Client: My target is riboflavin kinase: MGGENIVLDGIVTTGSKEGAFFMSLEPYIIAMKEKLGFTPFKGTLNLKVDNQQAQNFISLLQLITIDGFKKGIKKFGEVKCYPCKIKEIPCAIIIPEFTCYGPDIAEVIAEVNLRKTLSLKDGDKITIEK

The starting binder is an antibody Fv: VH: QVQLQQPGAEVVKPGASVRLSCKASGYIFTKFTMNWVKQRPGQGLEWIGNIDPETGNINHNEKFKSKATLTADTSSSTAYMQLSSLTSDDSAVYYCARTQKGLYLFFYWGQGTTLTVSS VL: DVQMTQSPASLSVSVGETVTITCRASENIDNDLAWYQQKQGKSPQLLVYAASTLAAGVPSRFSGSGSGTQYSLKINSLQSEDFGSYYCQHDGEFPLTFGSGTKLEIK

Co-folded model of the target and the binder:
């Protein structure tokens, strides 16, 4: 296999307002701290990605699953988390069970606000590494 | 960007029916639930019901079950609410609002349609 | 149906003051409560959910509190852009229900 470092390239895009919602829920926060090693910032960095590059990149990452739960009529799905890095910052790509995105969007969480920390705006290119 | 486009105003006569529209853009229409909310001047907000455009499943506020019929057209990404047997009590602003499936918080709203029922 | 009773119905205040708006549920709602702001002629905007969690982008001068049947929205050091109407919402069972609203006006 003649590959160099396997990376995922993405273009910063605006996510939905709901993206911060489940990052604020205590069962998810506790599980993410324990299993990922950080308490997530209440928001996601959303990246437009190539579907095939994303599938290939994620297939090389460790899967960490955060359990779903229910409260009354509300449903909170499980969250698949794939630890990775952006410029040495510990991150995870997440795929919620009830994701509102297609395969061309990667949602990324970290302990810090990645947009602010890395001075990112919509349209900027960024690279995710293992 | 998420947009929910509603006509600004509708004027109809008592006893008639009207169909209000909510055209969605900037997201995958079938991955969210569409809700309808009534606001009469000085009387606050009332949830009418919602529809899952993927399955056609509907939850009604029982108060509006015979008044409002909810539908969705996935080919045009448009949600509809038909209001029947109109009276002056139906004069209000009607909002569409999007929620995640299984959740019931309104992060995104249309601009509202002002319905006037007038003889 | 869970009925949501807000008070006061209206309030005249000056910029820089601290405001508290209350919402009482007809039964225990276990923190399944949200707060919305509606400026004149605009759609509502979510401020707080789960009784006390600020929605993304909402200024830290807003805070929600309460439990059981009694909930409050507090606005510290009121700004000119905070005037408008405020609604609580129960989201824990159908039908979803809103409070009657509180109109916040310039004194």

Where does it sit?

Consultant: The site includes a helical stretch of the target with E18, F21, F22 and S24, a strand with K74 to F76, and loops carrying K17, I73 and F98 to Y101. Numbering runs sequentially along each chain, with no antibody scheme. All structures and binding effects here are computed, not measured. Each candidate is compared with the template, the best design so far.

Client: What does heavy-chain L103I do? That CDR-H3 leucine rests against target F21, K74 and F76.

Consultant: It is favored by the calculation and becomes the template. The isoleucine touches target F21, F22 and F76, and heavy-chain I28 picks up target Y101. Branching closer to the backbone probably suits this aromatic cluster while keeping the contact hydrophobic.

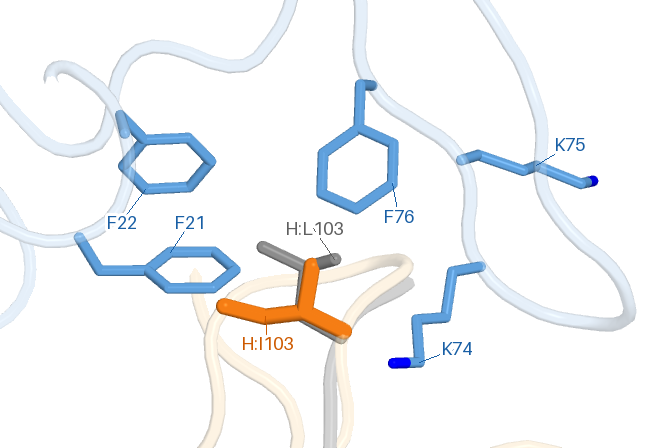
Heavy-chain L103I near target F21, F22, K74 and F76, with the old side chain gray, the new one orange and target residues blue. Each close-up shows one of several predicted models, with close polar atoms joined by dashes; some don't hold up in repeat predictions, and the text doesn't count them.

Client: And heavy-chain F32R + light-chain F94E? F32, in CDR-H1, touches target C100, while F94, in CDR-L3, touches target I73.

Consultant: Predicted affinity rises, and both substitutions join the template. R32 keeps the C100 contact, forms a salt bridge with target E18 and hydrogen-bonds to the backbone of target F98. Nearby, heavy-chain Y27 and I28 settle against C100, I28 through a backbone hydrogen bond, though some CDR-H3 contacts go. E94 has no lasting contact. Arginine looks the likelier contributor, but this pair cannot establish that.

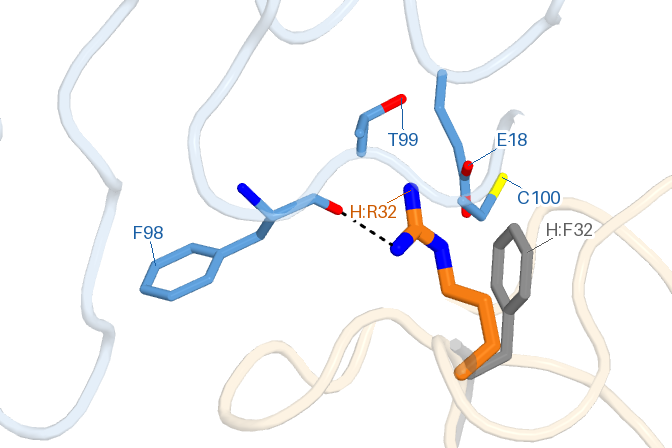
Heavy-chain F32R with target E18, F98, T99 and C100.

Client: How about heavy-chain Y108F + light-chain G92S? Y108 lies against target K17 and E18 and hydrogen-bonds to the K17 backbone. G92 only grazes target I73.

Consultant: The pair comes out behind in the prediction. F108 retains only E18, and S92 remains marginal. Losing the tyrosine hydroxyl and its hydrogen bond is a plausible cause, although the serine may share the blame.

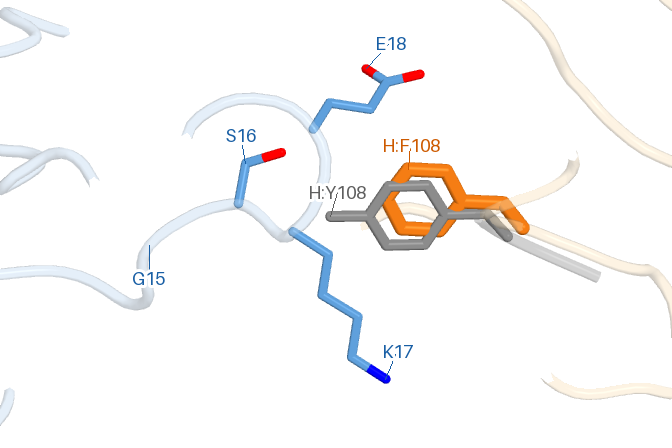
Heavy-chain Y108F beside target G15, S16, K17 and E18.

Client: Consider heavy-chain L105I + light-chain D32W. L105 contacts target F21, and D32, in CDR-L1, makes a salt bridge with target K74.

Consultant: This is expected to reduce affinity. I105 still meets F21, and W32 lies along target K71 and K74, but the salt bridges to K74 from light-chain D32 and D91 both disappear. That lysine seems to prefer acidic partners to an aromatic face, though the isoleucine's effect is not separated out.

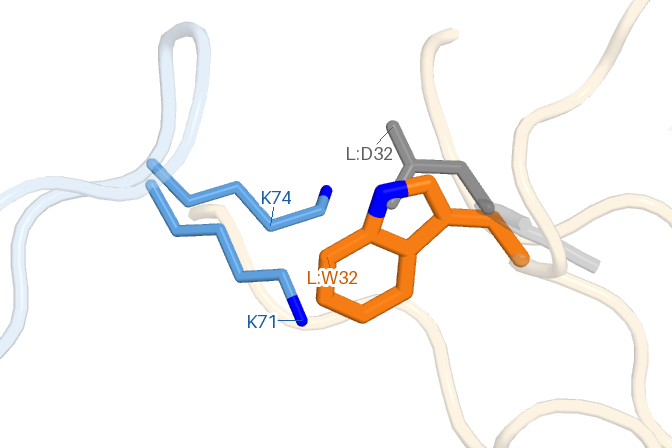
Light-chain D32W with target K71 and K74.

Client: What about heavy-chain R98A, at the base of CDR-H3? The arginine forms a salt bridge with target E18.

Consultant: The calculation disfavors it. Alanine makes no stable contact, and heavy-chain Y27 and I28 let go of target C100. New contacts from heavy-chain Q100 and G102 apparently fail to compensate. I infer that R98 both balances the charge of E18 and helps position CDR-H1.

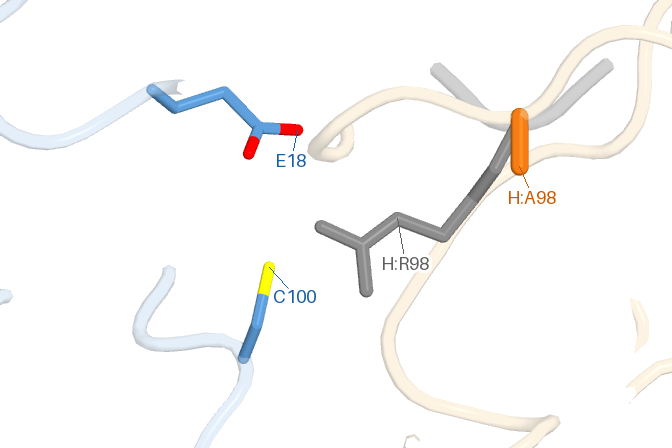
Heavy-chain R98A with target E18 and C100.

Client: How does heavy-chain R32F + light-chain D91E fare? R32 engages target E18, F98 and C100, and D91 pairs with target K74.

Consultant: It is predicted to be about neutral, so the template stays. F32 keeps only C100, and heavy-chain Y27 and I28 lose that residue. E91 preserves the salt bridge and adds a backbone hydrogen bond with K74. A loss on one side may be offsetting a gain on the other.

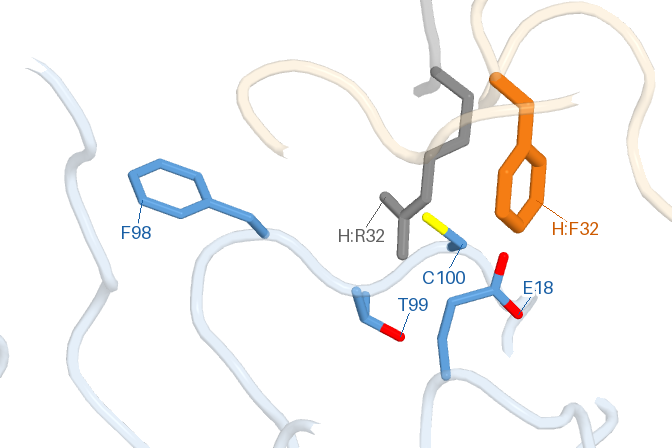
Heavy-chain R32F with target E18, F98, T99 and C100.

Client: What happens with heavy-chain L105F, where the leucine sits against target F21?

Consultant: Predicted affinity falls sharply. The phenylalanine still touches F21, so the contacts don't explain the drop. Perhaps the larger, rigid ring fits poorly in the space leucine fills.

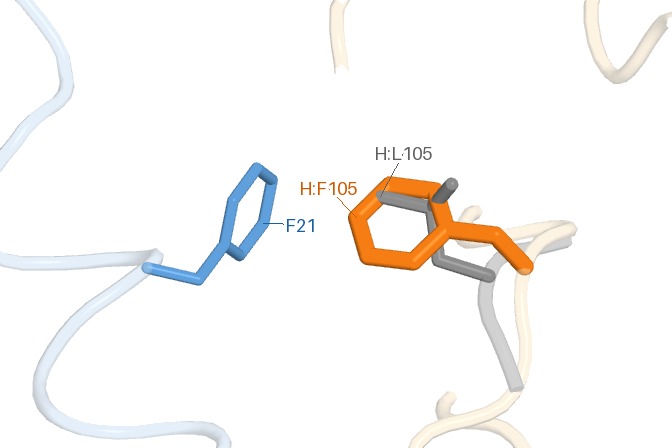
Heavy-chain L105F beside target F21.

Client: And heavy-chain Q100W? In the template, this CDR-H3 glutamine touches target F22.

Consultant: That is strongly disfavored by the calculation. Tryptophan reaches target E18, F22 and F98, but heavy-chain Y104 loses target I73 and light-chain D91 loses its salt bridge to target K74. The bulky ring probably shifts the surrounding loops, so a local gain in contact comes at a cost elsewhere.

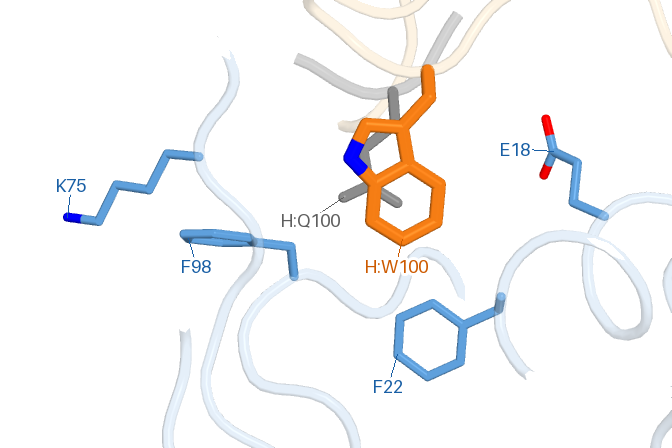
Heavy-chain Q100W among target E18, F22, K75 and F98.

Client: What of light-chain E93D? The CDR-L3 glutamate just brushes target I73.

Consultant: The prediction is essentially unchanged, and the template stays. Aspartate is equally peripheral, although heavy-chain Y104 loses its I73 contact. Shortening an acid with no charged partner on the target seems to matter little.

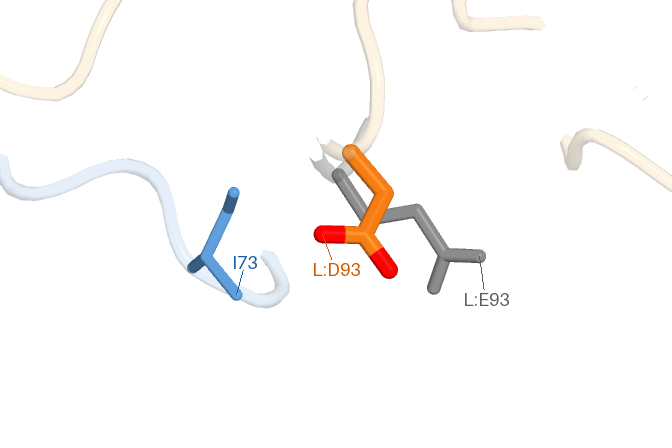
Light-chain E93D near target I73.

Client: Suppose heavy-chain R32F is made alone, at the arginine that holds target E18, F98 and C100.

Consultant: It is predicted to be deleterious. The phenylalanine touches C100 but offers neither salt bridge nor hydrogen bond, and heavy-chain Y27 and I28 again release C100. This isolates the arginine's value, which probably lies in those polar links. It also suggests that light-chain D91E makes up the deficit when the two are combined.

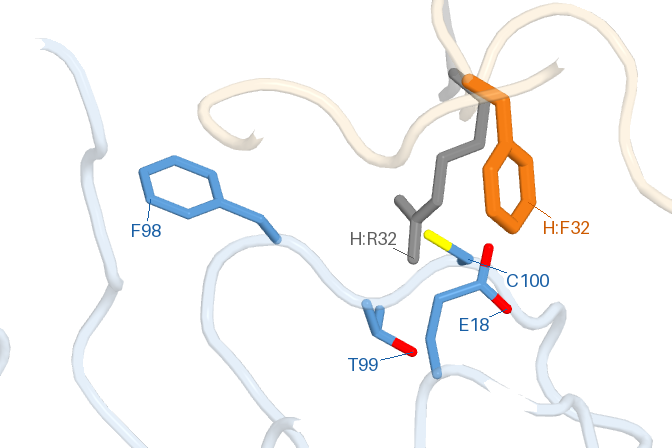
Heavy-chain R32F alongside target E18, F98, T99 and C100.

Client: How about light-chain D91E + L96T, both in CDR-L3? D91 bridges to target K74, while L96 has no consistent target contact.

Consultant: This candidate comes out ahead in the prediction and becomes the template. E91 keeps the salt bridge, and T96 stays out of contact, so the contacts alone don't account for the gain. Glutamate's extra reach may improve the pairing with K74, consistent with its apparent offsetting of heavy-chain R32F, but threonine could help indirectly.

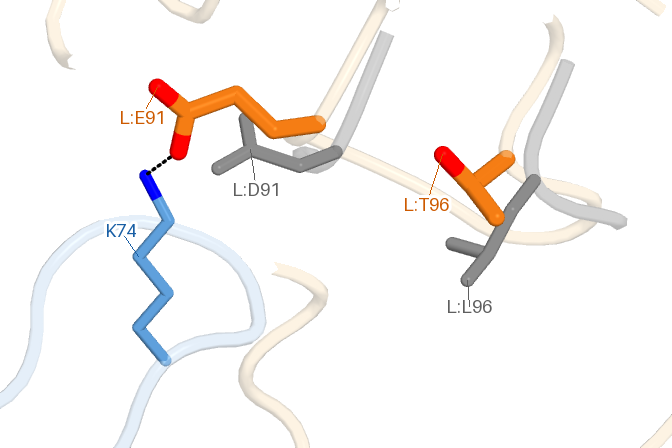
Light-chain D91E + L96T, with target K74.

Client: What comes of heavy-chain I103Q + F107Y? In this template, I103 touches target F21, K74 and F76, and F107 touches target K17, E18 and F21.

Consultant: Together they are expected to reduce affinity greatly. Q103 hydrogen-bonds to the backbone of target K75 and retains F76, but gives up F21 and K74. Y107 keeps the same neighbors. A polar amide in the aromatic cluster is the likelier problem, though the added hydroxyl could also be costly.

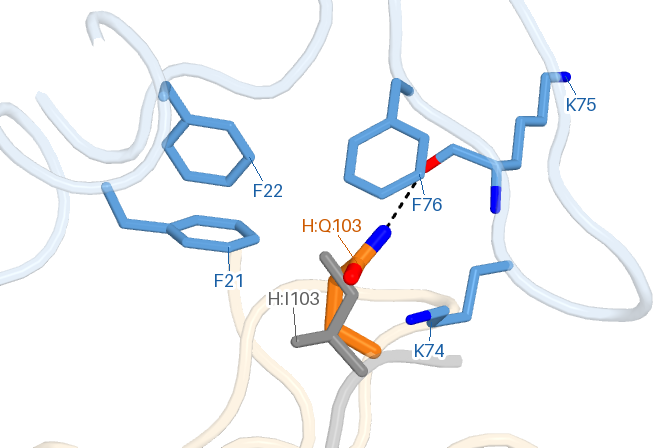
Heavy-chain I103Q with target F21, F22, K74, K75 and F76.

Client: And heavy-chain Y27R + light-chain D30E? Y27 leans on target C100, and D30 has no regular partner in this template.

Consultant: Predicted affinity falls. R27 touches target C100 and Y101, hydrogen-bonds to Y101 and forms a salt bridge with target E18, while heavy-chain R98 loses its own bridge to E18. E30 only skims target K71. The new arginine may simply compete for a glutamate that is already well served, though the two substitutions cannot be disentangled.

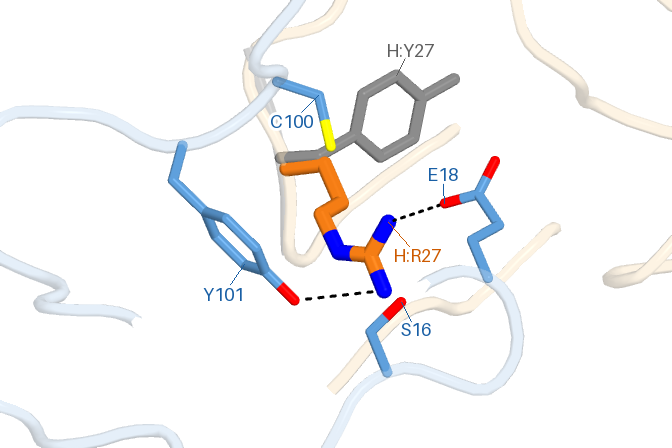
Heavy-chain Y27R with target S16, E18, C100 and Y101.

Client: What about heavy-chain Y104W + Y108P? Y104 contacts target I73, and Y108 covers target K17 and E18, with its hydrogen bond to the K17 backbone.

Consultant: The calculation disfavors this pair. W104 still touches I73, but P108 loses hold of the target, and new contacts from heavy-chain V2 and R98 to target S16 evidently don't suffice. Proline removes both ring and hydroxyl and may constrain the loop. Both candidates replacing Y108 fall behind, although each carries another substitution.

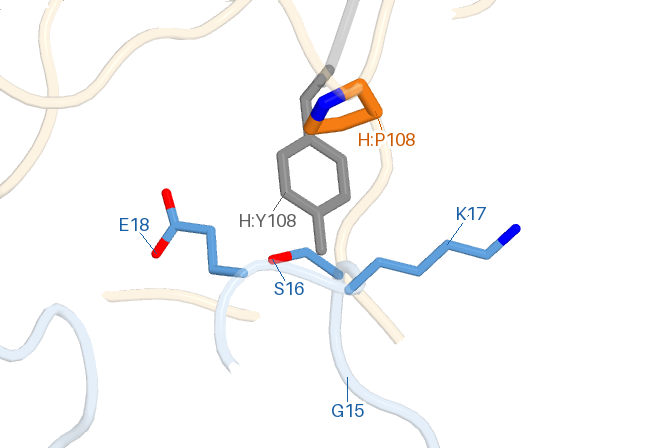
Heavy-chain Y108P beside target G15, S16, K17 and E18.

Client: Which design is best overall?

Consultant: The one carrying heavy-chain F32R + L103I and light-chain D91E + F94E + L96T. It comes out far ahead of the start in the prediction, and its interface is modelled with confidence.

Its sequence is: VH: QVQLQQPGAEVVKPGASVRLSCKASGYIFTKRTMNWVKQRPGQGLEWIGNIDPETGNINHNEKFKSKATLTADTSSSTAYMQLSSLTSDDSAVYYCARTQKGIYLFFYWGQGTTLTVSS VL: DVQMTQSPASLSVSVGETVTITCRASENIDNDLAWYQQKQGKSPQLLVYAASTLAAGVPSRFSGSGSGTQYSLKINSLQSEDFGSYYCQHEGEEPTTFGSGTKLEIK

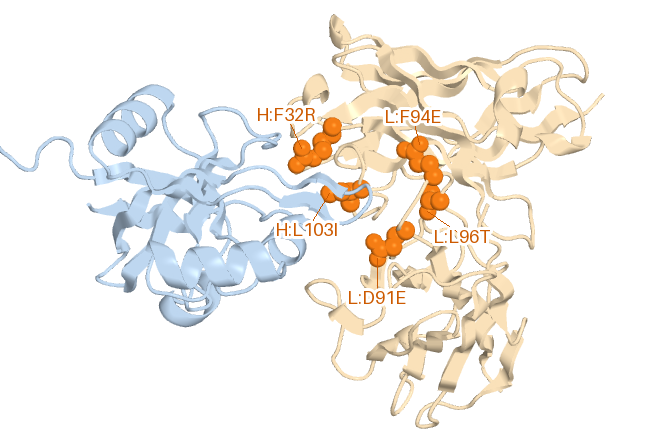
The whole final complex, with the target pale blue, the binder pale orange and side chains that differ from the start as orange spheres.

Client: So what does this target want from a binder?

Consultant: The predictions favor arginines at heavy-chain 32 and 98 around target E18, with heavy-chain Y27 and I28 against target C100. They favor moderately sized aliphatic residues at the aromatic patch around target F21 and F76: isoleucine at heavy-chain 103 and leucine at 105, with F107 alongside. Target K74 appears to want acids, supplied by light-chain D32 and E91, and the target K17 backbone appears to want the hydroxyl of heavy-chain Y108.

The clearest things to avoid are a bulky ring at heavy-chain 100 or 105 and the loss of either arginine. With less certainty, since the evidence comes from paired substitutions, the predictions also discourage a polar residue at heavy-chain 103, tryptophan at light-chain 32, and another arginine crowding target E18.